Researcher: The target is a bacterial DUF1905 domain-containing protein, or possibly one domain of it, and the binder is a nanobody.

Target: MKPKTYTFKAKLWIYPGNTAWHFVTINKVLAKKINDDRMEPRGGWGSIPMTVSVGDTVWDTSIFWSKDGTFLLPIKNEVRKKEGIYADDTVHVTLATRHR

Starting nanobody: QVQLVETGGGLVQPGGSLRLSCTASGFISNYLIVTWYRQAPGKQRELVAVIMTIDGESNYTDSVRGRFTISRDNTKNMVYLQMNSLKPEDTAVYYCNVYKNGSWGQGTQVTVSS

Predicted starting complex, target first:
Amino acid sequence: MKPKTYTFKAKLWIYPGNTAWHFVTINKVLAKKINDDRMEPRGGWGSIPMTVSVGDTVWDTSIFWSKDGTFLLPIKNEVRKKEGIYADDTVHVTLATRHR
Amino acid sequence: QVQLVETGGGLVQPGGSLRLSCTASGFISNYLIVTWYRQAPGKQRELVAVIMTIDGESNYTDSVRGRFTISRDNTKNMVYLQMNSLKPEDTAVYYCNVYKNGSWGQGTQVTVSS
């Protein structure tokens, strides 16, 4: 299948507690579109492999479905340092689907 | 709907150990964040430990840090809570859940009694 690409802006936020885990949230509208484009009957739980681009950094990871109808994307410290992004920043994200 | 099953509870003396197990419908490792909670009688459910499944990074509430270890085993589709040096104040029903799931399993009772 051809890769599908999605571009969006989202706020970088820190998971509550002492984890210092950073995420962007893929909102319900885009999450539904990503699920619908997969034609997956069991969409909405599990993970979807993605190639992610933020600024000049490109890496492979997955996005993770949440029961509230969104996806989470972890943004690791390495990426944040390279791109100079911090919590509460608006991050410009490109996702491309990838095969396993 | 994610279904959660907790096992491994029991009655143990202070200073003892138990290992709790958590499974979810499908593969639990596909859920980014898995959390153990506990609820003692008359108290609100509280967070005990949390793990990010993609890399195994974890954290704990202060009262269990150094005594409890959350871990995962992708080959067995399991998340565990190893509880060492148990104290009477650890007595509770223990639950696991995944991020933003709106329903709970039955939990597993842990009783620490001298």

Numbering runs sequentially along each chain, with no antibody scheme. What is the site like?

Modeller: It is rich in aromatics. The target's strands present W13, F23, F64 and L72, and its loops add Y15, W21, W45 and the charged K67, D68 and K76. All three nanobody CDRs reach it. The structures here are computed, and every verdict on binding is a prediction drawn from a modelled interface, not a measurement.

Researcher: Assume N30->A + I33->T are introduced in CDR1. Is binding predicted to drop?

Modeller: Yes, it is predicted to drop. In the starting design, N30 rests against the target's G46, and I33 sits among its Y15, W21 and F23. The variant has no reliable pose. Smaller, more polar threonine may suit those rings poorly, but either swap could be responsible.

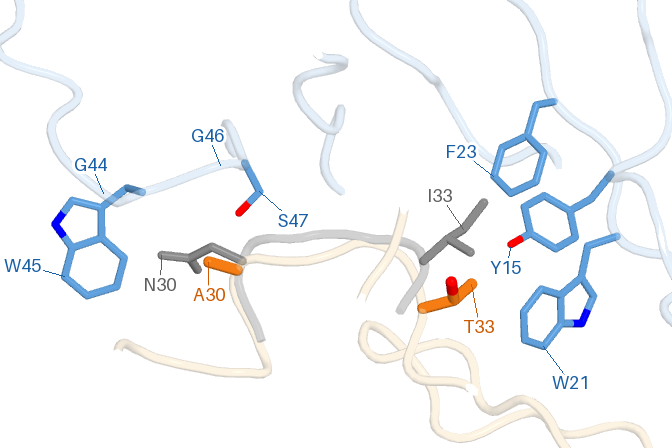
N30->A + I33->T near the target's G46, Y15, W21 and F23, with old side chains gray, new ones orange and target residues blue. Each close-up shows one of several predicted models, with close polar atoms joined by dashes; the description keeps to bonds found in a majority of the models.

Researcher: Suppose someone swaps in S29->D + Y31->W, also in CDR1. Would that be an upgrade?

Modeller: No, the prediction is more of a wash. Position 29 goes from grazing the target's F64 to lying against its W65, and tryptophan meets the target's W45 as tyrosine does. The binder's I28 gains a backbone hydrogen bond to the target's G46, while its N30 leaves G46 and its N59 loses a hydrogen bond to the target's N18 backbone. These may cancel out, and the starting design stays.

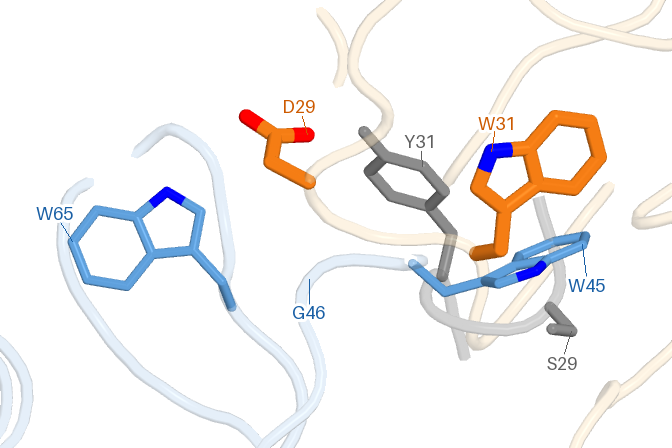
S29->D + Y31->W near the target's W45, G46 and W65, with the old binder laid onto the new pose.

Researcher: Consider G26->A + E57->I. Does that raise, lower or preserve binding?

Modeller: It lowers predicted binding, and no dependable pose emerges. G26 in CDR1 has no steady contact, whereas E57 in CDR2 lies against the target's W21 and hydrogen-bonds to it. Isoleucine's side chain cannot make that bond, which is a plausible cause, though replacing glycine could also strain CDR1.

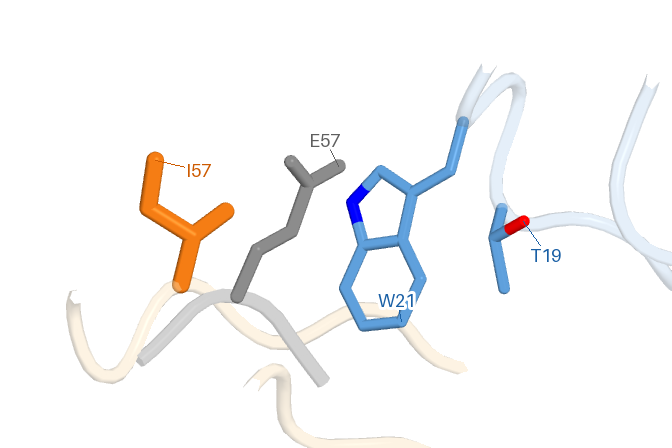
E57->I beside the target's T19 and W21.

Researcher: Assume Y99->E goes into CDR3. Does predicted binding fall?

Modeller: Yes, it falls. Y99 nestles against the target's W13, Y15 and L72, and with glutamate the placement becomes uncertain. The likely problem is trading a broad ring for a charge that is costly to bury among hydrophobic neighbours.

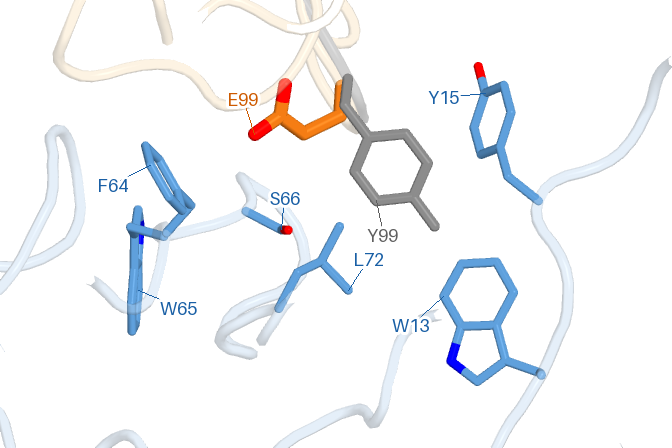
Y99->E near the target's W13, Y15 and L72, with the variant laid onto the earlier design's pose.

Researcher: Suppose we take Y31->H + N101->E. Is that an upgrade?

Modeller: No, a predicted downgrade. Y31 leans on the target's W45, and N101 in CDR3 on its K67. Histidine offers less ring surface, and glutamate might pair with K67 but could be repelled by the neighbouring D68. Without a trustworthy pose, the two effects can't be separated.

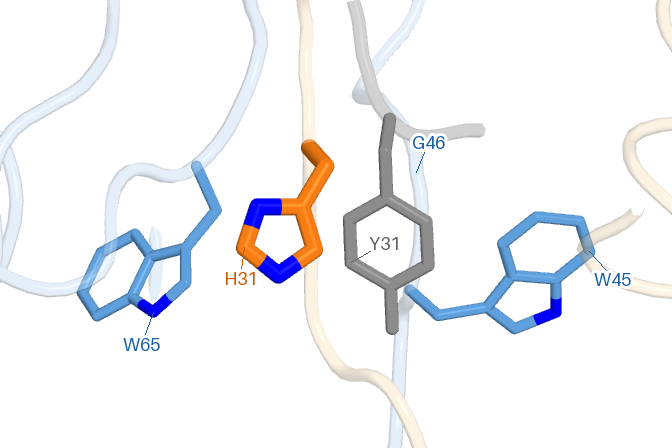
Y31->H near the target's W45, G46 and W65.

Researcher: Consider S29->R + E57->D. Is binding raised, lowered or preserved?

Modeller: Raised, in the prediction, so this pair becomes the best design so far. Arginine only skims the target's F64, as serine does. Aspartate keeps both the packing and the hydrogen bond with the target's W21, and the binder's N59 gains a hydrogen bond to the target's N18. The shorter acid may let CDR2 settle closer, but neither swap can claim the credit alone.

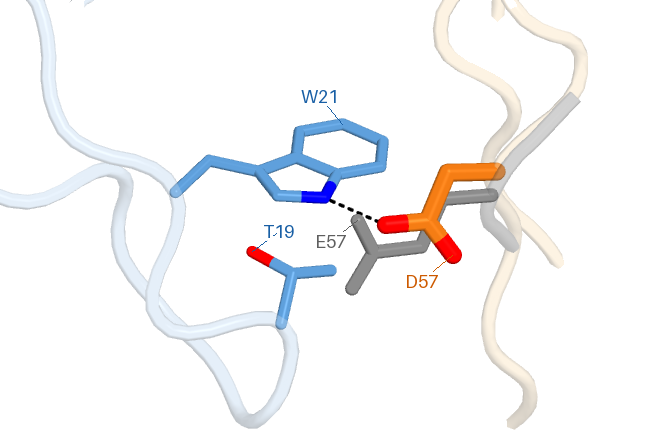
E57->D beside the target's T19 and W21.

Researcher: Assume Y99->F is added to that design. Is binding expected to drop?

Modeller: No, it is expected to stay level, and tyrosine is retained. Phenylalanine meets the same target residues, W13, Y15 and L72, which suggests the ring matters more than the hydroxyl. The binder's K100 gains a backbone hydrogen bond to the target's K67 and its N101 reaches S66, while its L32 and M52 slip off the target's P74.

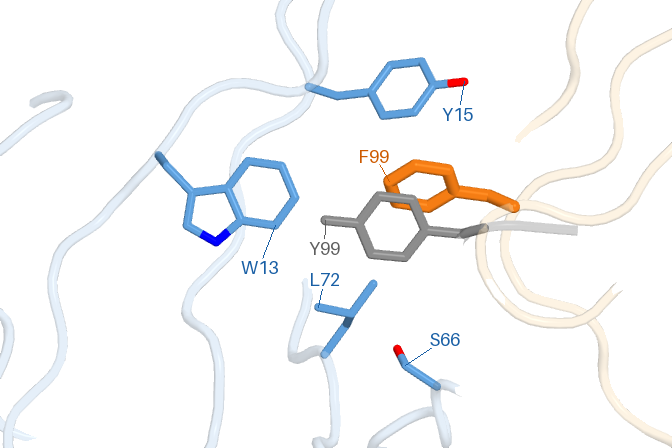
Y99->F among the target's W13, Y15, S66 and L72.

Researcher: Suppose someone swaps in K100->Q in CDR3. Would binding benefit?

Modeller: Yes, it is a predicted upgrade and now the best design so far. Lysine lies against the target's D68 and forms a salt bridge with it. Glutamine gives that up and rests on the target's S66. The contacts don't readily explain the gain, though exposed salt bridges often contribute little, since water competes for both charges.

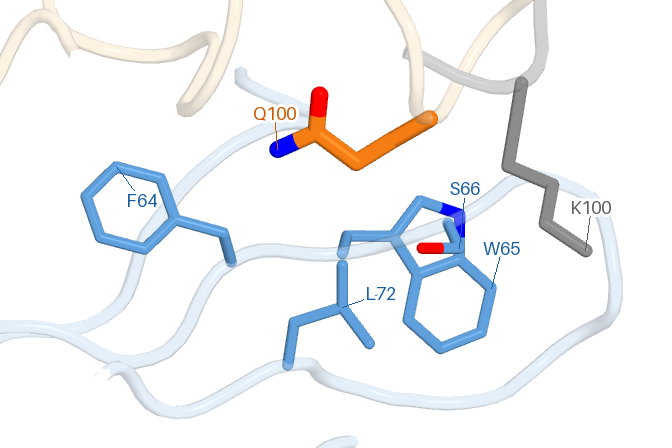
K100->Q near the target's F64, W65, S66 and L72, with the old binder laid onto the new pose.

Researcher: Consider M52->R in CDR2. Which way does binding move?

Modeller: Sharply down, by the prediction. Methionine fits against the target's W21, F23 and P74, and arginine keeps only W21. The binder also loses its D55 salt bridge to the target's K76, and the hydrogen bonds from its N59 and its Y60 backbone to the target's N18. A bulky charge in this hydrophobic spot probably displaces much of CDR2.

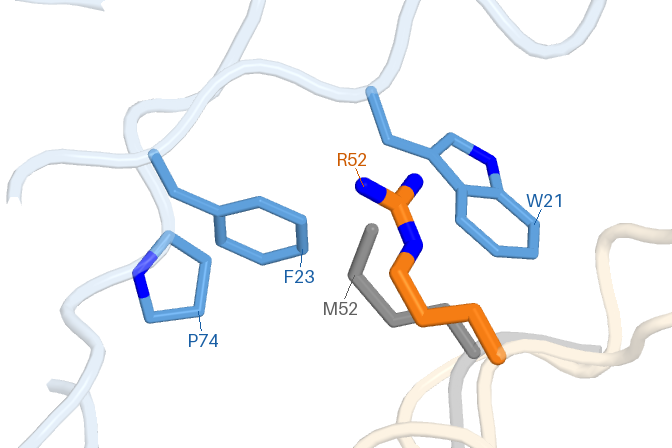
M52->R near the target's W21, F23 and P74.

Researcher: Assume Y31->T + D57->N are introduced. Is binding predicted to weaken?

Modeller: Yes, it is predicted to weaken greatly, with no convincing pose. In the best design so far, Y31 only brushes the target's W45 and F64, while D57 hydrogen-bonds to its W21. Threonine removes a ring that may support CDR1, and asparagine is generally a weaker hydrogen-bond acceptor than aspartate. Either could matter.

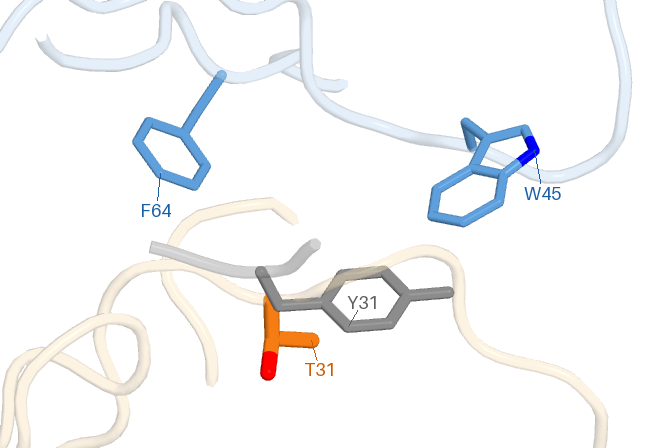
Y31->T near the target's W45 and F64.

Researcher: Suppose we take L32->H + G102->D. Would that be an upgrade?

Modeller: No, a large predicted downgrade, and the pose is unresolved. L32 in CDR1 tucks against the target's F23, F64, L72 and P74, a greasy patch likely to disfavor polar histidine. G102 in CDR3 hardly reaches the target's K67, but aspartate there could restrict the backbone, so the blame may be shared.

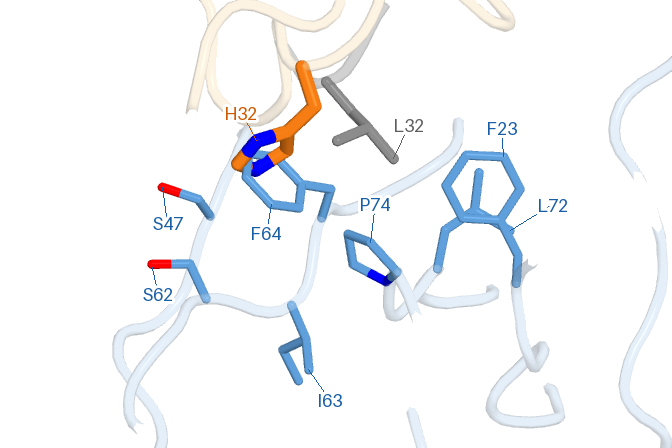
L32->H near the target's F23, F64, L72 and P74, with the variant laid onto the earlier design's pose.

Researcher: Consider S58->H + N101->L. Does that raise, lower or preserve binding?

Modeller: It preserves predicted binding, and neither swap is carried forward from this trial. Before and after, position 58 in CDR2 only grazes the target's W21, and position 101 its K67. Both seem too peripheral in this pose for the new side chains to count.

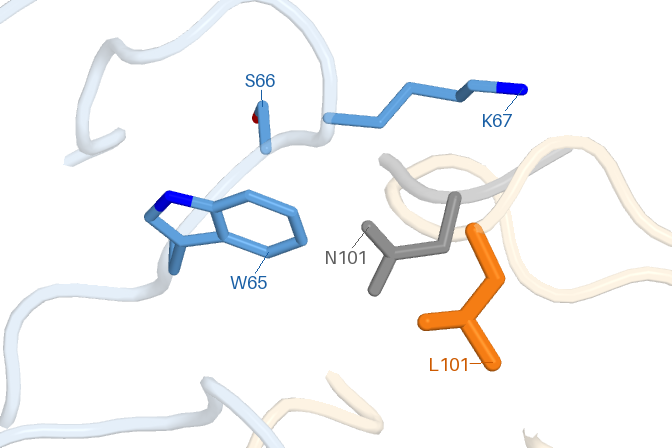
N101->L near the target's W65, S66 and K67.

Researcher: Assume L32->A + M52->L go in. Is a drop predicted?

Modeller: Yes, a steep one is predicted, with no credible placement. L32 covers the target's F23, F64, L72 and P74, and M52 its W21, F23 and P74. Alanine probably leaves a gap, and branched leucine may not fit where flexible methionine does. Whichever dominates, staying nonpolar is evidently not enough.

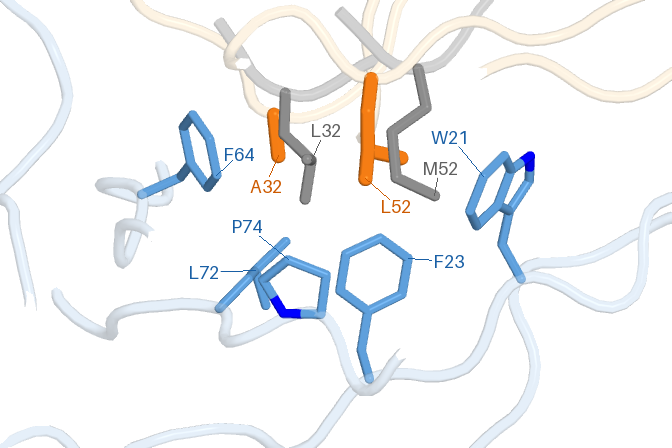
L32->A + M52->L near the target's W21, F23, F64, L72 and P74.

Researcher: Suppose someone swaps in N30->D + Q100->R + N101->L. Is that an upgrade?

Modeller: Yes, a predicted upgrade, and all three enter the best design so far. D30 keeps asparagine's contact with the target's G46, adds packing and a hydrogen bond with S47, and forms a salt bridge with the target's R100. The binder's own R100 keeps glutamine's contact with the target's S66, reaches L72, pairs with D68 and makes a backbone hydrogen bond to K67. Position 101 moves from the fringe of the target's K67 onto W65 and S66.

The binder's R29 also meets the target's R100, despite their like charges. Meanwhile, the binder's L32 leaves the target's P74, and its N59 packing and Y60 backbone bond with the target's N18 disappear. No swap is isolated, though leucine's earlier level result suggests that any benefit from it depends on its neighbours.

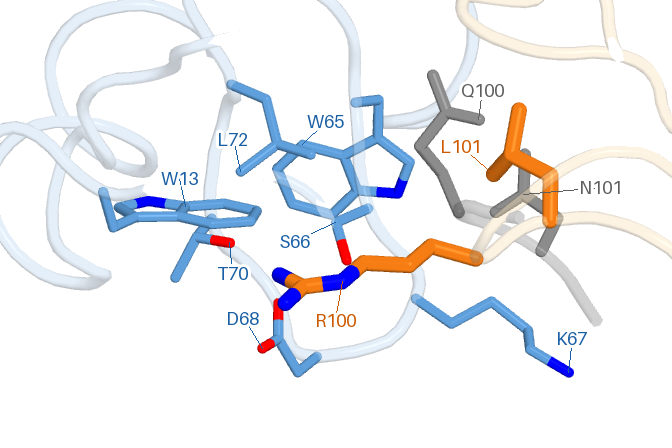
Q100->R + N101->L near the target's W65, S66, K67, D68 and L72.

Researcher: Consider I33->H + Y99->L. What happens to binding?

Modeller: Predicted binding falls a long way, and no firm pose remains. I33 sits against the target's Y15, W21 and F23, and Y99 against its Y15 and L72. Histidine brings polarity and leucine removes a flat ring, so both may disturb the packing around Y15.

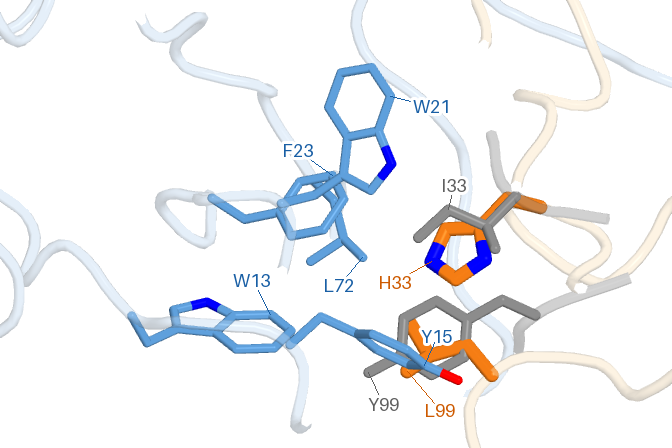
I33->H + Y99->L near the target's W13, Y15, W21, F23 and L72.

Researcher: Assume Y31->L + I51->F + D55->V are introduced. Is binding predicted to drop?

Modeller: Yes, it is predicted to drop heavily, leaving the pose in doubt. Y31 has only glancing contact with the target's W45 and F64, as do I51 with its W21 and D55 with its K76, so contacts explain little. Phenylalanine might crowd CDR2 from within, valine removes a charge complementary to K76, and position 31 loses its ring.

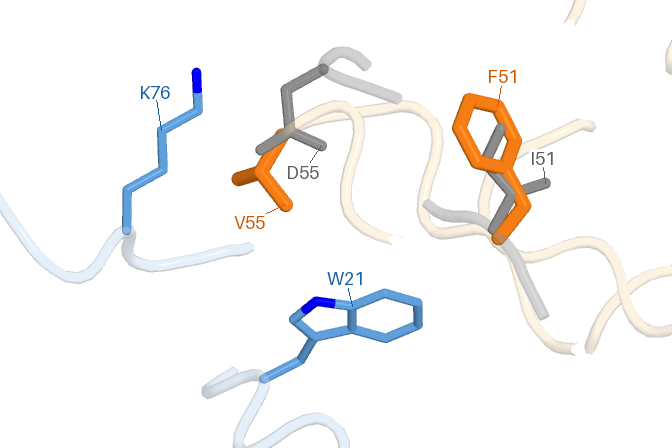
I51->F + D55->V near the target's W21 and K76, with the variant laid onto the earlier design's pose.

Researcher: Which design comes out best overall?

Modeller: The one carrying S29->R + N30->D + E57->D + K100->R + N101->L. It is predicted to bind far better than the start, with moderate confidence in the modelled interface.

Final nanobody: QVQLVETGGGLVQPGGSLRLSCTASGFIRDYLIVTWYRQAPGKQRELVAVIMTIDGDSNYTDSVRGRFTISRDNTKNMVYLQMNSLKPEDTAVYYCNVYRLGSWGQGTQVTVSS

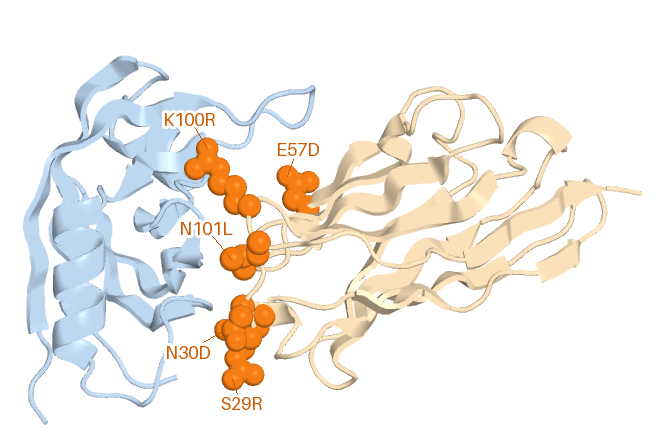
The whole final complex, with the target pale blue, the binder pale orange and side chains that differ from the start as orange spheres.

Researcher: So what does this target want from a binder?

Modeller: The predictions favor a close-fitting hydrophobic centre, with the binder's L32, I33, V50, M52 and I54 covering the target's Y15, W21, F23, F64, L72 and P74. They also favor tyrosine or phenylalanine at binder position 99, against the target's Y15 and L72.

Around that centre, the favored design has aspartate at 57 for the target's W21, asparagine at 59 for its N18 backbone, and aspartate at 30 for its S47 and R100. Arginine at 100 and leucine at 101 cover the target's W65 to D68 stretch. These come from combined swaps or go unchanged, so their individual worth is uncertain, and a salt bridge alone does not guarantee a gain.

The clearest things to avoid are arginine at binder position 52 and glutamate at 99. With less certainty, the predictions also disfavor smaller or more polar residues at 32 and 33, losing the large aromatic at 31, and removing the acid at 57.